The target was an alpha/beta fold hydrolase from Alphaproteobacteria, or possibly one domain of it. Its site consisted of largely hydrophobic strands flanked by helices, where a 66-residue minibinder laid a strand and two helices of its own.

The target sequence was: MGLTAEGTSKFIQAGKHRLHYHEAGEGPALLMIHGGGPGAGGWSNYRRNIDAFAKHFRVIIPDLPGFSQSDKPVIDGSIYKYYADSMRDLLDVLGVDKAHIIGNSLGGATTLKLALDTPERADRLVLMGPGGGLQIYTPRPS

The binder began as: MVSPDDLRREIRRFHDQPAIVVERNPDDPDALDLYFFDDDRPRFRKRVPAGRMSDRDLLDLLREFF

Modelled complex:
């Protein structure tokens, strides 16, 4: 175990939000977006992955607006547009033109929204956990 | 060069959830190809145009895979 929450923790103003994120490694950018739920945040979702990915990527693990150590705005209107716009603003301020993106559950929907709105900002995308993490939104009657 | 399979393989070491890999369509830069993983193999599942989509339509699209 090498990287720690404290050792990778950073804050930045991204558009209208002060966002918390973890950053480690060098190379192509990899943005990892957490899922929802009580106590949800980037570190709790991806702490077991960061060491391996940081060997090959500039890993960026943000807390979405409303979560963990990021700003807690009142969000009205399209939630996934709000999250995707916030992640685009984060990439902008970090100087990242295009990123690989991994998204879990809520973060998976956010990732897809970002790619649909601004496909030029997304490279390779992996969306995880829709069965377990999207249960309310993905009922499949037999 | 990093492939979707490299990202998926590494993430699965600690996450045992179904996944969708998304790529831009090589013949239409305004379209995305969504591949659902059935076991360890991606399969072409659905092509969607890039562009704005409501939260409801977005979640309905994801629900088709899971």
């Amino acid at each position: 175990m090498g990287l720690t929450a404290e050792g990778t923790s950073k804050f930045i103003q991204a558009g209208k939000h002060r966002l918390h994120y973890h950053e480690a490694g060098e190379g192509p950018a990899l943005l990892m977006i957490h899922g929802g739920g009580p106590g949800a945040g980037g570190w709790s979702n991806y702490r077991r992955n960061i060491d391996a990915f940081a060997k090959h990527f500039r890993v960026i693990i943000p807390d979405l607006p409303g979560f963990s150590q990021s700003d807690k705005p009142v969000i009205d209107g399209s939630i996934y547009k709000y999250y995707a716009d916030s992640m685009r603003d984060l990439l902008d301020v970090l100087g990242v033109d295009k990123a690989h993106i991994i998204g879990n559950s809520l973060g998976g929907a956010t990732t897809l929204k970002l790619a649909l709105d601004t496909p030029e900002r997304a490279d390779r995308l992996v969306l995880m956990g829709p069965g377990g993490g999207l249960q309310i939104y993905t009922p499949r009657p037999s | 060069m990093v492939s979707p399979d490299d990202l998926r393989r590494e993430i699965r070491r600690f996450h045992d959830q179904p996944a969708i890999v998304v790529e831009r369509n090589p013949d239409d830069p305004d379209a995305l190809d969504l591949y659902f993983f059935d076991d360890d193999r991606p399969r072409f599942r659905k092509r969607v145009p890039a562009g704005r989509m409501s939260d409801r339509d977005l979640l309905d699209l994801l629900r088709e895979f899971f």

All structures and binding effects here were predicted by computer, and none was measured. Each mutant was built on the baseline, the best design up to that point. Mutations were always in the binder, and the residues they contacted were the target's.

We began with P4A+A50I. P4, in the first helix, lay against target R124, while loop residue A50 touched target L116 and P119. The pair was expected to enhance affinity greatly and became the baseline. A4 kept R124, and I50 kept only P119. Alanine may have suited the helix, or isoleucine covered the proline better, but the contacts did not settle it.

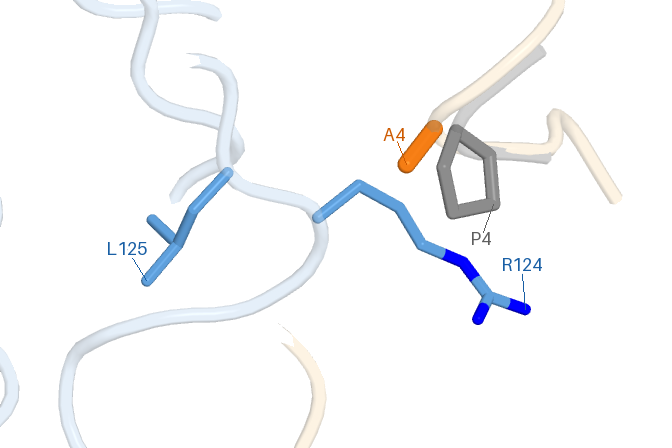
P4A is shown near target R124 and L125, with the old side chain gray, the new one orange and the target's residues blue. Only one of the repeated predictions is pictured each time, with dashes for its possible hydrogen bonds; only those that persist from model to model count as bonds in the text.

Next came F14D+I50W, where first-helix F14 had rested on target R48, and I50 on P119. A large reduction in affinity was predicted. D14 retained R48 and hydrogen-bonded to target N49, and W50 added A115. Lost hydrophobic surface or excess loop bulk may have outweighed those gains.

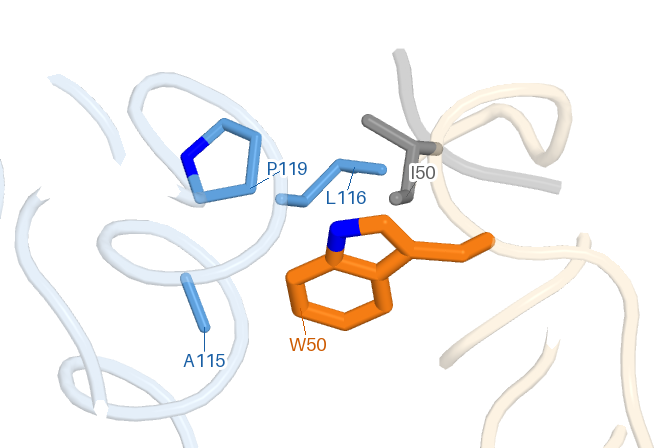
I50W is shown with target A115, L116 and P119.

L58Q+F66N changed a second-helix leucine that touched target Y80, A109 and L112, and the terminal ring lying on G129, P130 and L134. It was expected to reduce affinity. Q58 hydrogen-bonded to the backbone of A109, while N66 only grazed G131. Both patches probably preferred nonpolar partners.

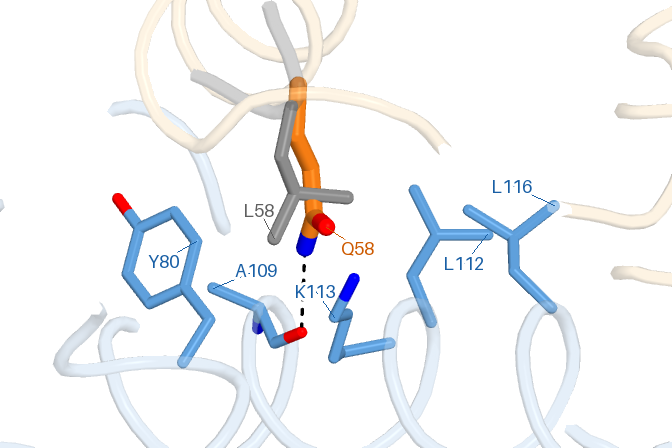
L58Q appears among target Y80, A109, L112 and K113.

In H15P+V22A, the loop histidine had hydrogen-bonded to target N45 and N49 and touched M128, while the first-strand valine had contacted L125 and L127. Predicted affinity fell sharply. P15 made no lasting contact, and A22 kept its backbone bond to L125 but lost L127. Proline's inability to replace the histidine's hydrogen bonds was a likely cost.

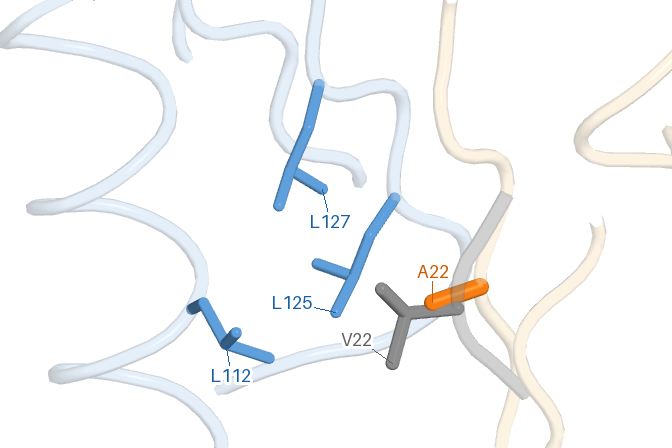
V22A is drawn with target L112, L125 and L127.

R24M+L58A replaced a first-strand arginine beside target P119 and the leucine facing Y80, A109 and L112. This was expected to reduce affinity greatly. M24 reached target A115, A122 and L125, but A58 scarcely met L112 and L116, probably leaving a hydrophobic hollow unfilled.

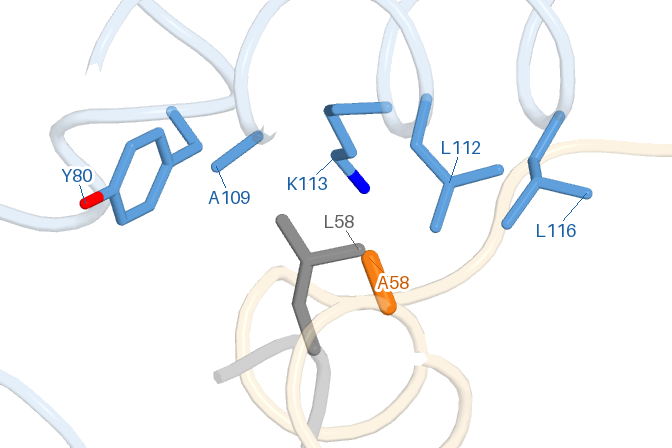
L58A is shown with target Y80, A109, L112 and L116.

L7T+F14W altered the first helix, where L7 had touched target F57 and H100, and F14 had touched R48. Expected affinity dropped steeply. The binder could not be placed reliably, so there were no contacts to explain why.

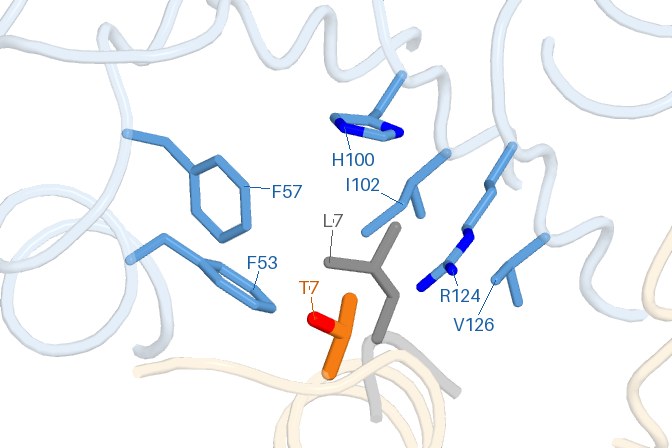
L7T appears near target F53, F57 and H100.

With I11L+H15Y, we turned to a first-helix isoleucine nestled among target Y46, N49, F53, I102 and M128, and the histidine bonded to N45 and N49. The prediction was reduced affinity. Y15 preserved those bonds, while L11 traded Y46 and N49 for V126, and binder Q17 lost its bonds to target N104 and G129. The new shapes may have disturbed the neighboring loop.

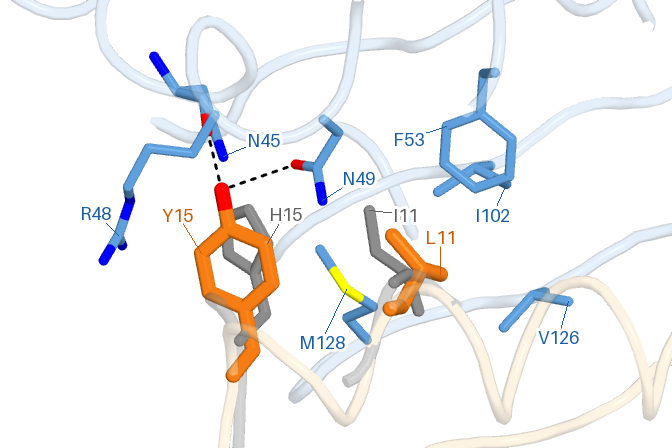
I11L+H15Y is shown with target N45, N49, F53, I102, V126 and M128.

I11Y+R63L changed that same nestled isoleucine and a second-helix arginine that had brushed target L134 and Q135. It was expected to reduce affinity substantially. Y11 lost N49 and F53, L63 found no stable partner, and binder H15 left target M128. Tyrosine was perhaps too large for this space.

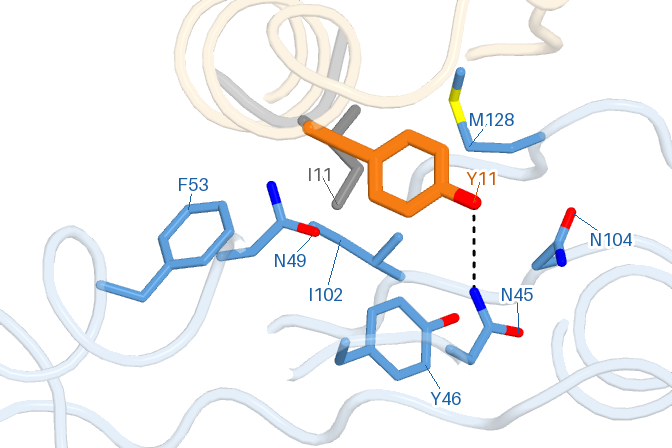
I11Y appears among target Y46, N49, F53, I102 and M128.

L58A+F66Y revisited the leucine on target Y80, A109 and L112 and the ring on G129, P130 and L134. Computed affinity was much lower. A58 had no steady contact, and Y66 shifted to G131, suggesting again that hydrophobic coverage had been lost.

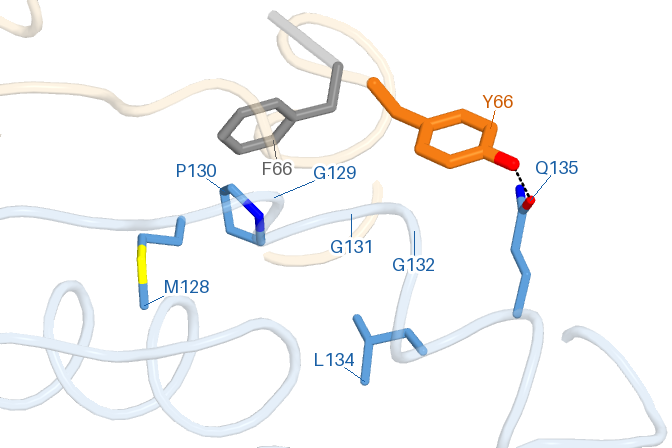
F66Y is drawn beside target G129, P130, G131 and L134.

In E10Y+L58I, first-helix E10 had lain on target A52 and F53, and L58 on Y80, A109 and L112. A large loss of affinity was expected. Y10 kept the same partners, while I58 exchanged L112 for K113 and L116. Binder I11 and F14 also lost contacts, so either the added ring or the altered branching could have spoiled the fit.

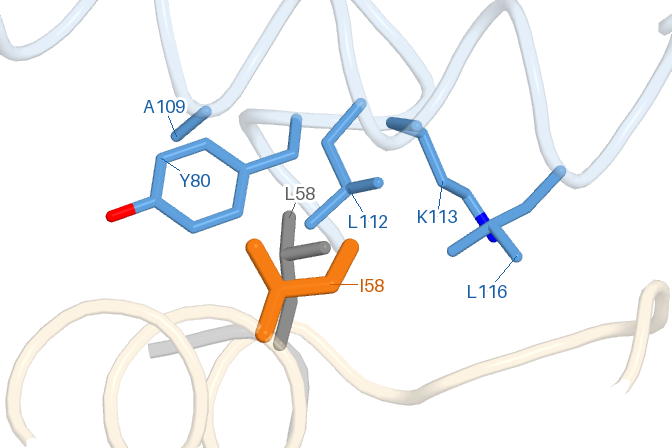
L58I is shown with target Y80, A109, L112, K113 and L116.

M53R+F65A replaced a loop methionine, which touched target L116 and bonded through its backbone to K113, and a second-helix phenylalanine without a regular target partner. This mutant was expected to enhance affinity and became the baseline. R53 kept the backbone bond, A65 stayed off the target, and binder L58 gained target K113. The second helix may have settled better, though neither mutation could be credited alone.

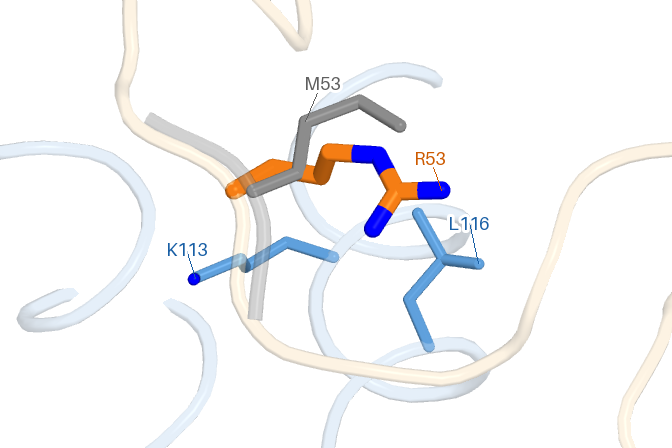
M53R appears beside target K113 and L116.

V2D+R47T followed. Near the chain's start, V2 had touched target F57 and made a backbone bond to R124, while third-strand R47 had no persistent contact. Predicted affinity rose, and both mutations were carried forward. D2 kept the bond but left F57, and binder M1 now lay on target F53, H56 and F57. A rearranged terminus plausibly covered this aromatic patch better.

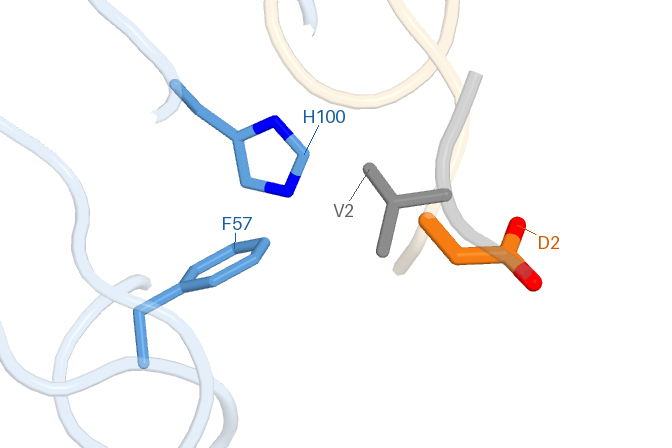
V2D is drawn with target F57 and H100.

For L7R+V22I, the leucine had been touching target F53, F57 and H100, and the valine L125 and L127. The pair was expected to reduce affinity severely. No trustworthy placement emerged, although putting a charge against aromatic residues in a largely nonpolar patch was a plausible cause.

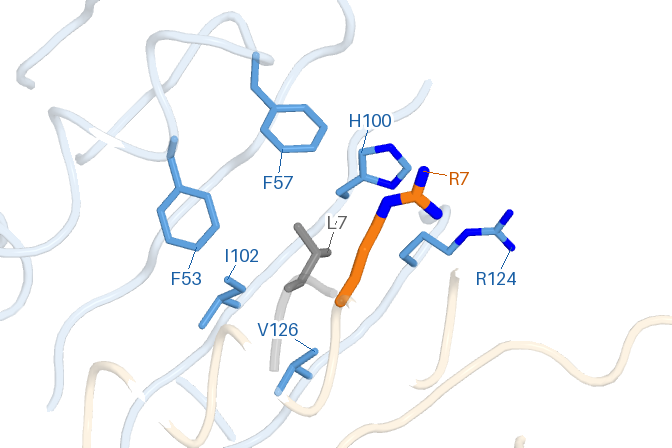
L7R is shown, laid onto the earlier design's pose, near target F53, F57 and H100.

V22A+G51T changed the valine on target L125 and L127 and a loop glycine whose backbone bonded to L116. Expected affinity was essentially unchanged, and the baseline stayed. A22 again lost L127 and T51 only skimmed L116, but new contacts from binder R24, I50 and R52 may have compensated. This pointed toward H15P as the larger problem in H15P+V22A.

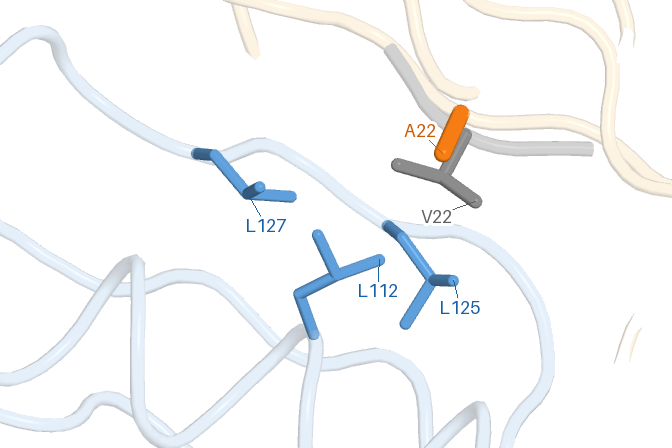
V22A appears with target L112, L125 and L127.

In A4W+R53V, the alanine had touched target R124, while the arginine, in this baseline, contacted both K113 and L116. Affinity was predicted to fall a long way. W4 added target V126 and V53 kept both partners, but binder M1 lost target F53, H56 and F57. The tryptophan may have displaced the terminus.

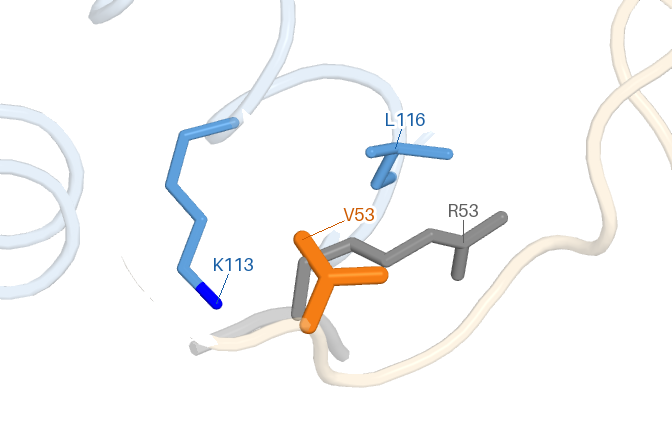
R53V is shown beside target K113 and L116.

I11V+F14V changed the isoleucine then touching target Y46, N49, I102 and M128, and the phenylalanine on R48. It was expected to enhance affinity and was kept. V11 retained I102 and M128, and V14 touched R48 and N49. Binder E10 and R13 gained hydrogen bonds to target N49 and the R48 backbone, respectively, so the smaller side chains may have let the helices draw closer.

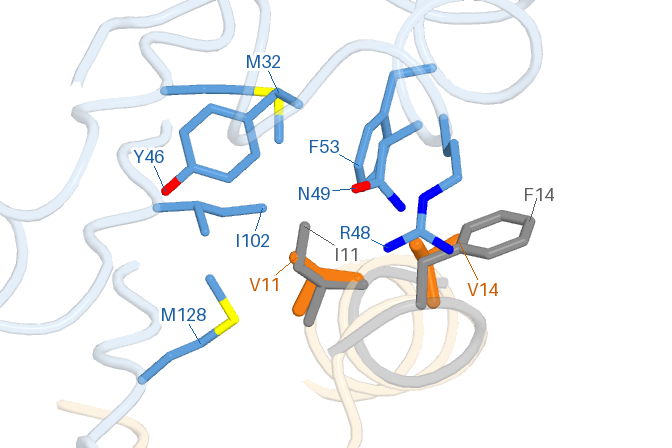
I11V+F14V is drawn with target Y46, R48, N49, I102 and M128.

That mutant was the best overall, carrying V2D+P4A+I11V+F14V+R47T+A50I+M53R+F65A. Its interface was confidently modelled, and its expected affinity far exceeded that of the start.

Its sequence was: MDSADDLRREVRRVHDQPAIVVERNPDDPDALDLYFFDDDRPRFRKTVPIGRRSDRDLLDLLREAF

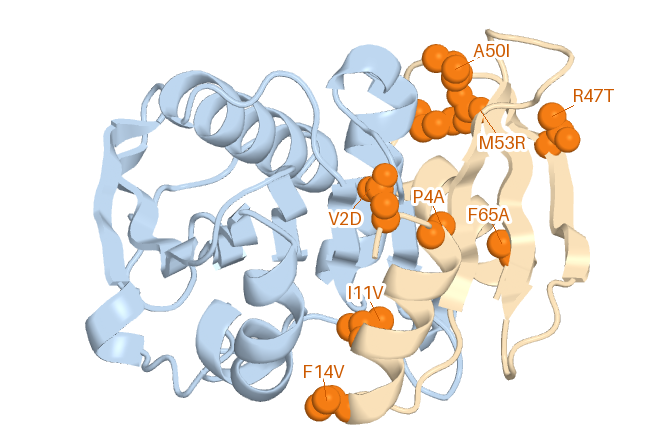
The final complex is shown with the target pale blue, the binder pale orange and the side chains that differ from the start as orange spheres.

So what did this target want? Because mutations came in pairs, the lessons remained inferences. The predictions favored compact hydrophobic side chains on the binder's first helix: L7 against target F53, F57 and H100, V11 against I102 and M128, and V14 beside R48 and N49. They favored keeping binder H15's hydrogen bonds to target N45 and N49, alongside a strand paired with the target backbone at L125 and L127.

Farther along, they favored isoleucine at binder position 50 over target P119, leucine at 58 against Y80, A109 and L112, and phenylalanine at 66 near G129 and L134. The binder changes to avoid were polar residues at 7, proline at 15, oversized rings at 4, 11, 14 or 50, and shortening, rebranching or adding polarity to L58.